# Fitting a minibinder to a PqqD family protein

The surface this binder covers, on a PqqD family protein from Kribbella deserti, is a stretch of β-strands bearing aromatic and other hydrophobic side chains, bordered by loops and a helix. The 84-residue minibinder lays three helices over the strands, while its N-terminal loop follows a strand edge beside the target's helix.

Target sequence: MADTATAAYSLPRYVYASITADGAMLLDTRRKGTWFTVNPTGAHLLRLLLAGATLDQAVTALAAFYGTDRTTIGIDMAHLATDLTLHGLLQQPAQVSGK

Starting binder: SRRRFGADTPESWEAALQWLRDGGRRLYDLAVDMALRDPGVRTPRAALRRIARLMERALRRRARRSPEAARVLREFERELRRLQ

Predicted starting complex, target first:
Amino acid sequence: MADTATAAYSLPRYVYASITADGAMLLDTRRKGTWFTVNPTGAHLLRLLLAGATLDQAVTALAAFYGTDRTTIGIDMAHLATDLTLHGLLQQPAQVSGK
Amino acid sequence: SRRRFGADTPESWEAALQWLRDGGRRLYDLAVDMALRDPGVRTPRAALRRIARLMERALRRRARRSPEAARVLREFERELRRLQ
């Protein structure tokens, strides 16, 4: 049985974060000190992902917390997670190899 | 319910200034995170100085072409002095 545990989402070693209920700030030290801001809902997503939630689990929790349509918030949060990953501000978990 | 993800924009420059005006807590959070994870930085105070220098350099690069960035830079530097 090769049930390899997936790693959680993480911040790259060059990214530092302040994550609060009012939003998040991410400092990227690679690009001469660029910083990024994230609104409160996105900060909530980051907190869940960095604590070990999968994207699906986080979206379920966010939909329940904000009392909103799961499909709509799921699309928004997936786009945010993808955007952060593409900008090098978030590392996705390693993909599990199925054999 | 608009998602906001700012990168090197006037909004992000203003956010950095607001962070200082709110007592510097967000910059201090970044400094603690950096001190915990960067082997080249021993204390949150040293990390804060490095973060402040990085942000000032970024604003100064933009100030050459943007009066708004120049204004934000001057206010950023003033607020840093108030916190010291």

Every structure and binding effect here is computed by a predictive model, and none is measured. Each variant is built from the best design so far, called the baseline, and compared with it. Mutations always refer to the binder.

## 1. I51Y

The model suggests that I51Y leaves affinity about where it was. In helix 3, the binder's I51 rests against target L27, and the larger tyrosine also reaches target M25. Elsewhere, hydrogen bonds to target S18 and A17 disappear while one to the R13 backbone forms, so gains and losses may cancel. The baseline keeps isoleucine.

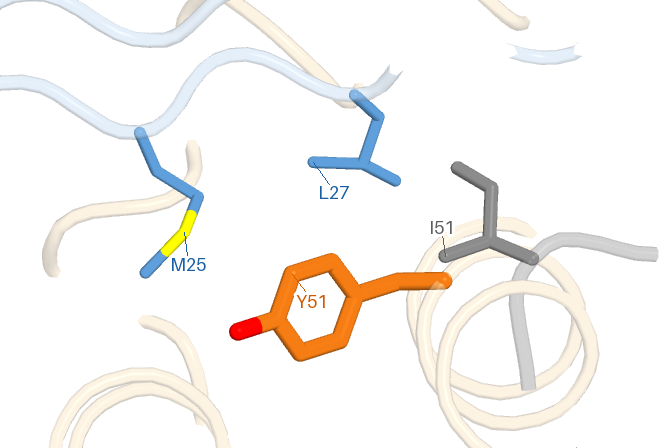
I51Y beside target M25 and L27, with the old side chain in gray, the new one in orange and target residues in blue. Here and below, any dashes link polar atoms that lie close in one sampled model; a bond that most other predictions lack is treated as absent in the text.

## 2. R37W

Here's my read on the prediction for R37W: probably a loss in affinity. From helix 2, the binder's R37 lies against target Y16 and hydrogen-bonds to the backbone of target V15. Tryptophan loses that bond and only grazes Y16. A rigid ring seems a poor substitute for a flexible chain with a polar tip, and arginine stays.

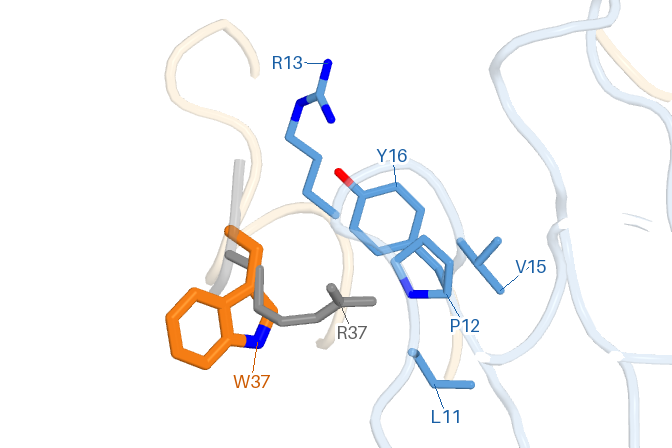
R37W near target R13, V15 and Y16.

## 3. L54I

If L54I is made, the binder is predicted to bind better. Leucine at this helix 3 position touches target G33, whereas isoleucine meets target L27 and T29. Moving the branch closer to the backbone may fit the same hydrophobic bulk more snugly. Binder A58 also gains contact with target T34, and binder R61 bonds to the target's G33 backbone. L54I joins the baseline.

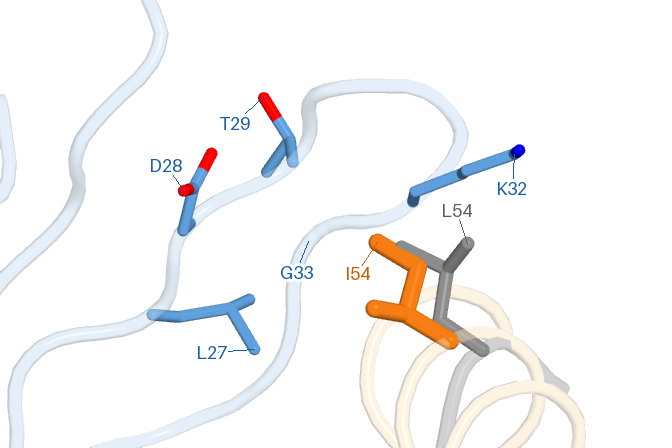
L54I among target L27, T29 and G33.

## 4. I54Q

With I54Q, predicted binding suffers. Glutamine hydrogen-bonds to the backbone of target D28 and touches target G33, but gives up isoleucine's contacts with L27 and T29. The new bond apparently cannot repay the lost nonpolar packing, perhaps because an amide already bonds well with water. Isoleucine remains.

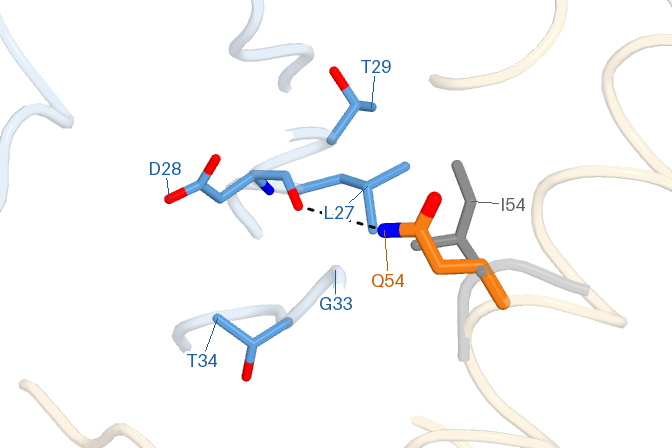
I54Q with target L27, D28, T29 and G33.

## 5. R37L and M55A

With R37L and M55A, this binder is expected to grip the target far worse. Leucine cannot make arginine's hydrogen bond to the target's V15 backbone, and alanine removes most of a helix 3 side chain that leans on target W35. The model finds no reliable placement for the variant, so the new contacts and each mutation's share of the damage are unknown. Both are dropped.

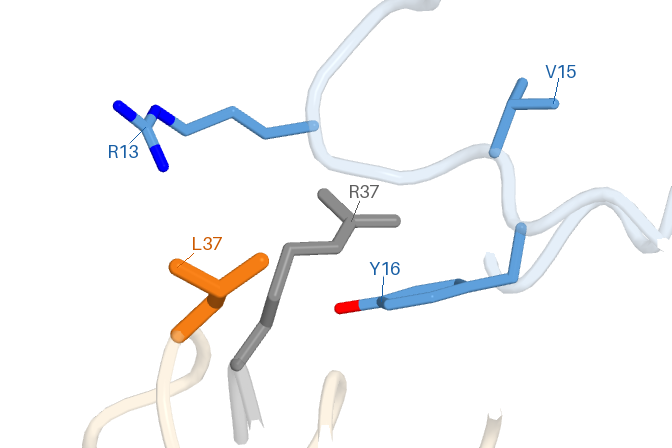
R37L near target R13, V15 and Y16.

## 6. F5M and W19L

The model suggests that F5M and W19L together raise affinity. In the binder's loop, F5 nestles among target F36, L80, D83, L84, H87 and L89, of which methionine retains D83, L84 and H87. In helix 1, W19 spans target M25, W35 and T37, while leucine touches only M25.

Both replacements are smaller and still hydrophobic, which might let the binder settle differently: its R26 gains contact with target T20, and its I54 with target G33. Still, the contacts don't clearly explain the gain, and neither mutation can be credited alone. Both enter the baseline.

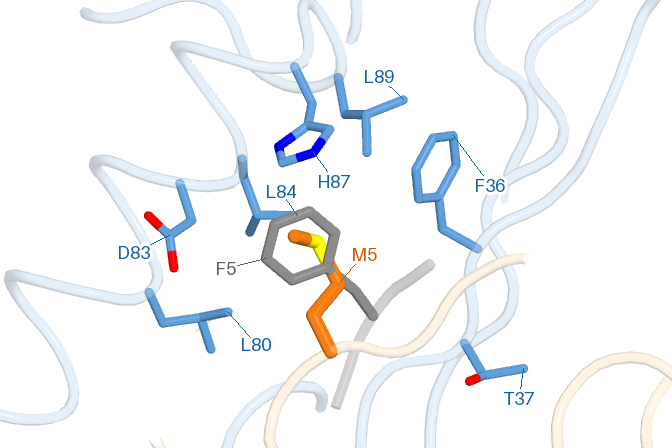
F5M beside target F36, D83, L84 and H87.

## 7. L19Q and L59R

My read on the modelled effect of L19Q with L59R: probably a large loss in affinity. Binder L19 covers target M25, and L59, in helix 3, sits against target W35. With an amide and a charge in their places, the model cannot settle on a bound arrangement. Losing hydrophobic cover is a plausible cause, though the two effects can't be separated. Both leucines stay.

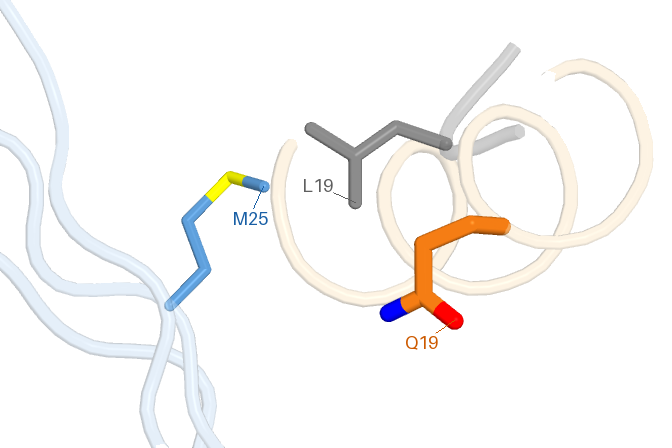
L19Q near target M25, with the variant laid onto the earlier design's pose.

## 8. R26Y

If R26Y is made, the binder is expected to bind worse. The helix 2 arginine touches target T20. Tyrosine instead spreads over target S18, G23, A24 and M25 and bonds to the G23 backbone. Meanwhile, binder R4 loses its salt bridge to target D76 and its packing against N39 and M77. Those distant losses may outweigh the local gain, and R26 is retained.

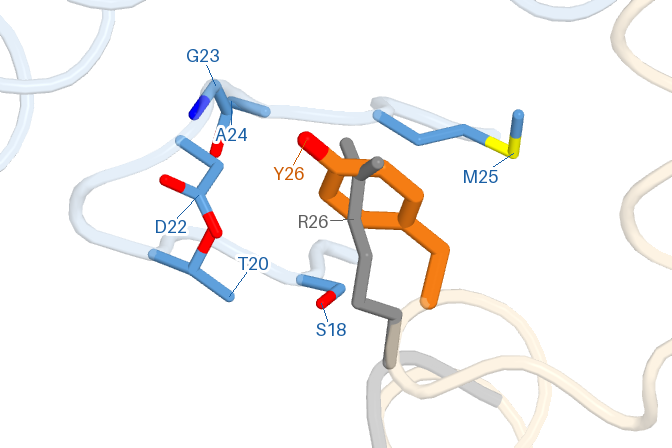
R26Y among target S18, T20, G23, A24 and M25.

## 9. G6L

As for G6L, predicted binding improves. This binder loop residue pairs backbone to backbone with target T37, and leucine preserves that pairing while losing glycine's additional bond to T37. Binder R26 also gains a hydrogen bond to target S18. Leucine shows no new packing of its own, so one possibility is that it steadies a loop that glycine leaves flexible. G6L is carried forward.

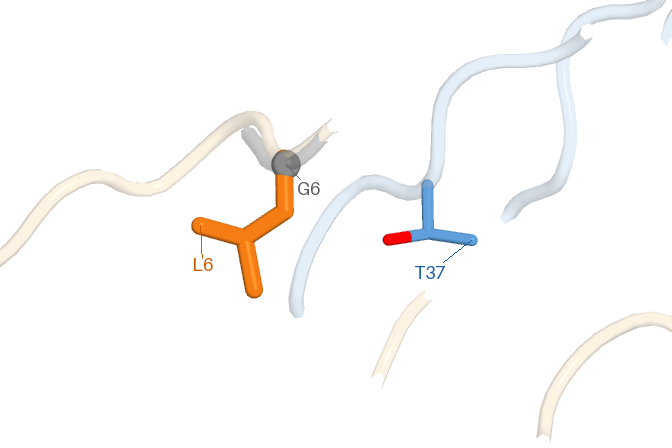
G6L alongside target T37.

## 10. A15N and L30F

With A15N and L30F, the binder's modelled grip is much weaker. Position 15, in helix 1, only skims the target before and after. In helix 2, L30 lies across target Y16, A17 and S18, and phenylalanine trades S18 for L27. The ring may fit poorly, or asparagine may be costly to shield from water, but these modest contact changes don't explain so large a drop. Neither is kept.

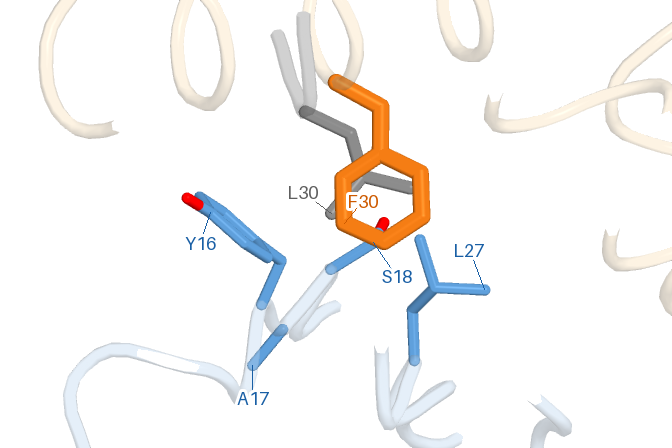
L30F against target Y16, A17, S18 and L27.

## 11. R26G and R37Q

The model suggests that R26G with R37Q leaves affinity far lower than before. Glycine gives up the hydrogen bond to target S18 and the contact with T20, and may also loosen helix 2. Glutamine still touches target Y16 but lacks arginine's bonds to the P12 and V15 backbone. New contacts from binder D29 and D33 apparently cannot compensate, so the baseline keeps both arginines.

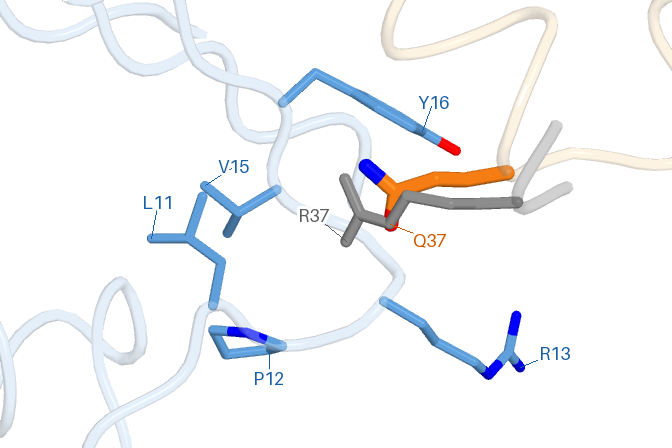
R37Q near target P12, V15 and Y16.

## 12. L59E

My read on the prediction for L59E: probably a steep fall in affinity. Glutamate maintains leucine's contact with target W35 and even hydrogen-bonds to it, while binder S12 loses its own backbone bond to W35. Partly burying a charge beside this ring likely costs more than the exchanged bond returns. L59 stays.

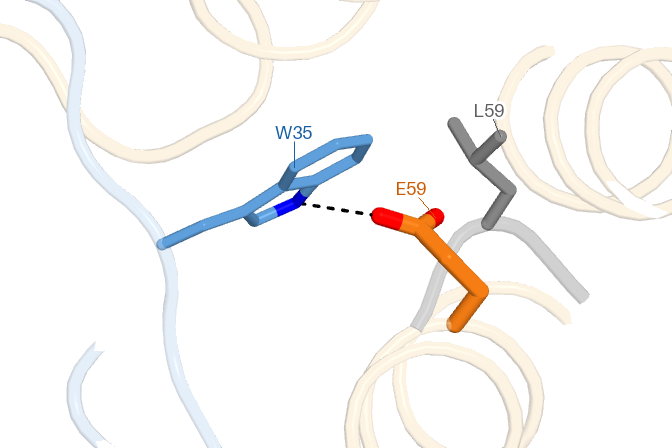
L59E beside target W35.

## 13. I51T

If I51T is made, predicted binding weakens. Threonine still touches target L27, but offers less nonpolar surface, and binder R26 loses its bond to target S18. Since tyrosine is tolerated here in the starting design, the position may need hydrophobic bulk more than one exact shape. The baseline is unchanged.

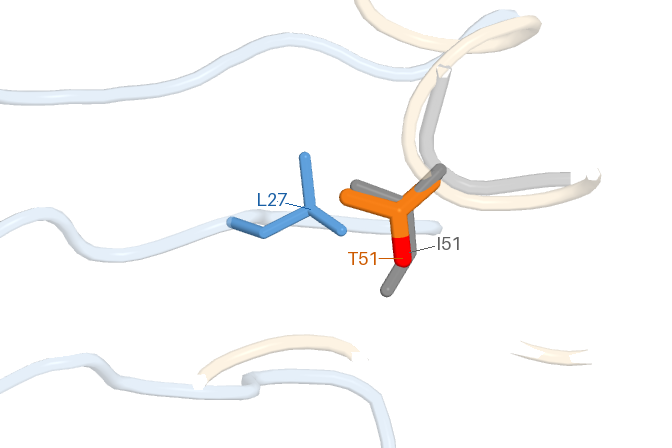
I51T beside target L27.

## 14. D33F

In the case of D33F, computed binding suffers. Both side chains at this helix 2 position lie against target Y16. The variant adds hydrophobic contacts elsewhere, with target M25 and L27, but binder S12 loses its bond to target W35, and binder R26 lets go of target S18 and T20. The ring may be nudging the wider interface out of place. Aspartate is retained.

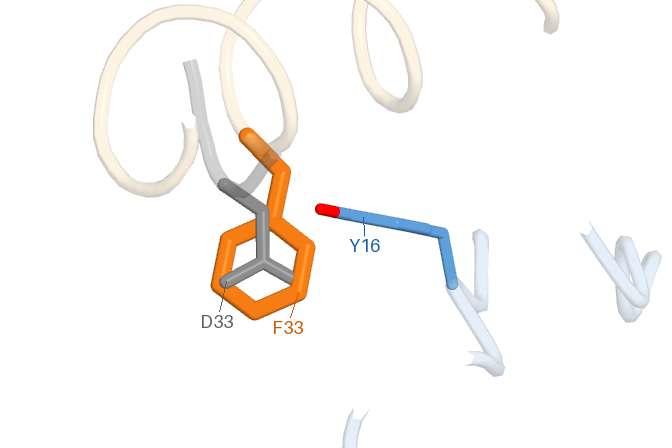
D33F against target Y16.

## 15. S1Q

With S1Q, the binder is predicted to grip about the same. Its N-terminal serine only brushes target D76, and glutamine finds no lasting contact. The chain's tip seems to contribute little either way, so the baseline keeps serine.

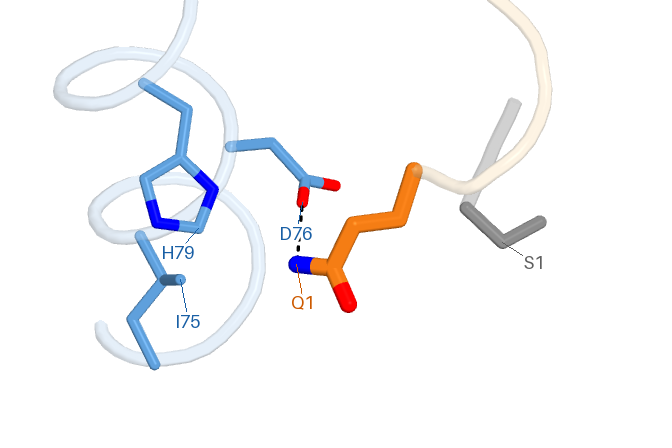
S1Q near target I75, D76 and H79.

## 16. R50V and L59Q

The model suggests that R50V and L59Q leave affinity much lower. In helix 3, R50 makes only glancing contact with target T29, while L59 presses against target W35. The variant has no dependable predicted placement. L59Q is the likelier culprit, given the other polar replacements there, but this pair doesn't isolate it. Both are discarded.

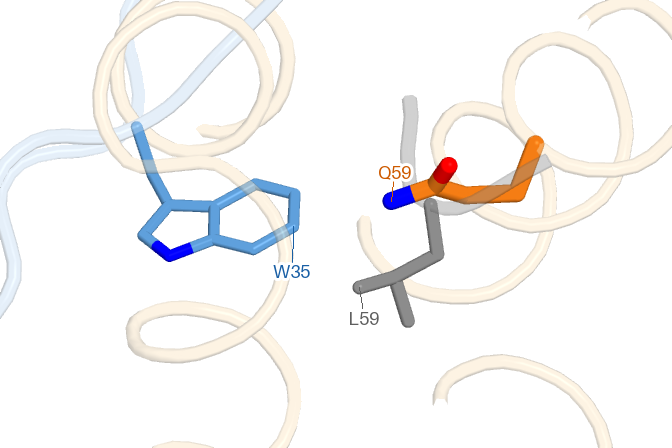
L59Q near target W35, with the variant laid onto the earlier design's pose.

## 17. S12V and A15M

Here's my read on the modelled S12V and A15M pair: probably a large loss in affinity. In helix 1, the backbone of S12 hydrogen-bonds to target W35. Valine replaces that bond with packing against W35 and T37, while methionine turns A15's light touch on target T37 into firmer contact. The lost bond or crowding beneath the helix could be responsible. Neither mutation is adopted.

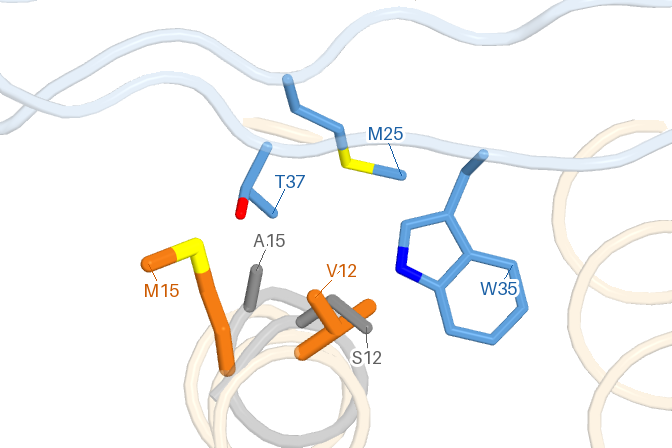
S12V and A15M over target M25, W35 and T37.

## 18. A15F and D33F

If A15F and D33F are made, the binder is expected to bind worse. The new F15 settles against target M25 and T37, which alanine scarcely reaches, and F33 adds target L11 to aspartate's contact with Y16. D33F is already unfavorable alone, so A15F's role is unclear, except that its extra contact doesn't rescue the pair. Neither is kept.

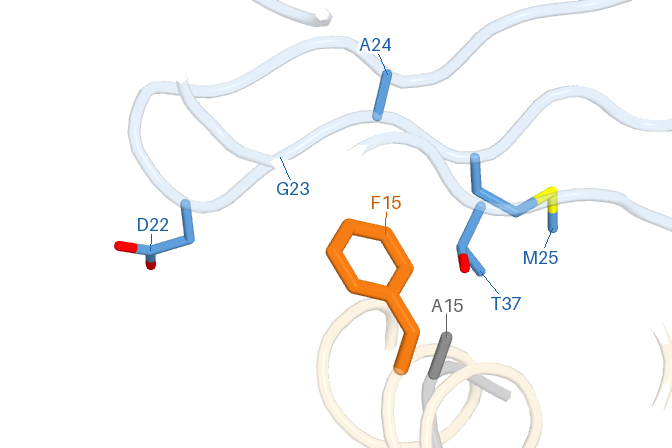
A15F near target G23, M25 and T37.

## The resulting design

The best design carries F5M, G6L, W19L and L54I, and is predicted to bind far better than the start, with a confidently modelled interface.

Final binder: SRRRMLADTPESWEAALQLLRDGGRRLYDLAVDMALRDPGVRTPRAALRRIARIMERALRRRARRSPEAARVLREFERELRRLQ

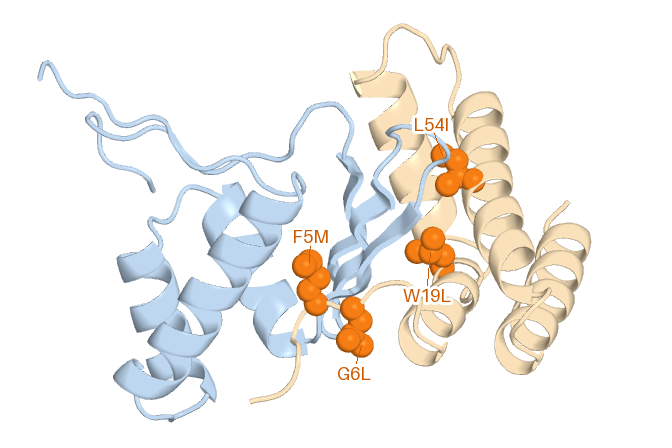
The whole final complex, with the target in pale blue, the binder in pale orange and side chains that differ from the start as orange spheres.

## What this target wants

The predictions favor a hydrophobic center. Binder A16, M55, A58 and L59 surround target W35, binder L19 and M55 cover target M25, and binder I51 meets target L27. Binder L30 and M34 extend that cover to target Y16. At binder position 54, isoleucine fares better than leucine or glutamine.

Around that center, they favor keeping the binder's long polar side chains: R37 reaching the target's P12 and V15 backbone, R26 bonding to target S18, and R4 pairing with target D76. The binder loop makes backbone bonds to target T37 and N39. It does best with leucine at position 6 and with methionine, tested only alongside W19L, at position 5 against the target's helix.

The clearest thing to avoid is a polar or charged residue at binder position 59, since every variant with one is predicted to bind far worse. The predictions also discourage polar replacements that reduce packing at 51 or 54, and aromatic rings at 26, 33 or 37. Larger residues at 12, 15 and 30 look risky too, though they appear only in paired mutations. On this surface, added contact often fails to help when an existing hydrogen bond or salt bridge is lost along the way.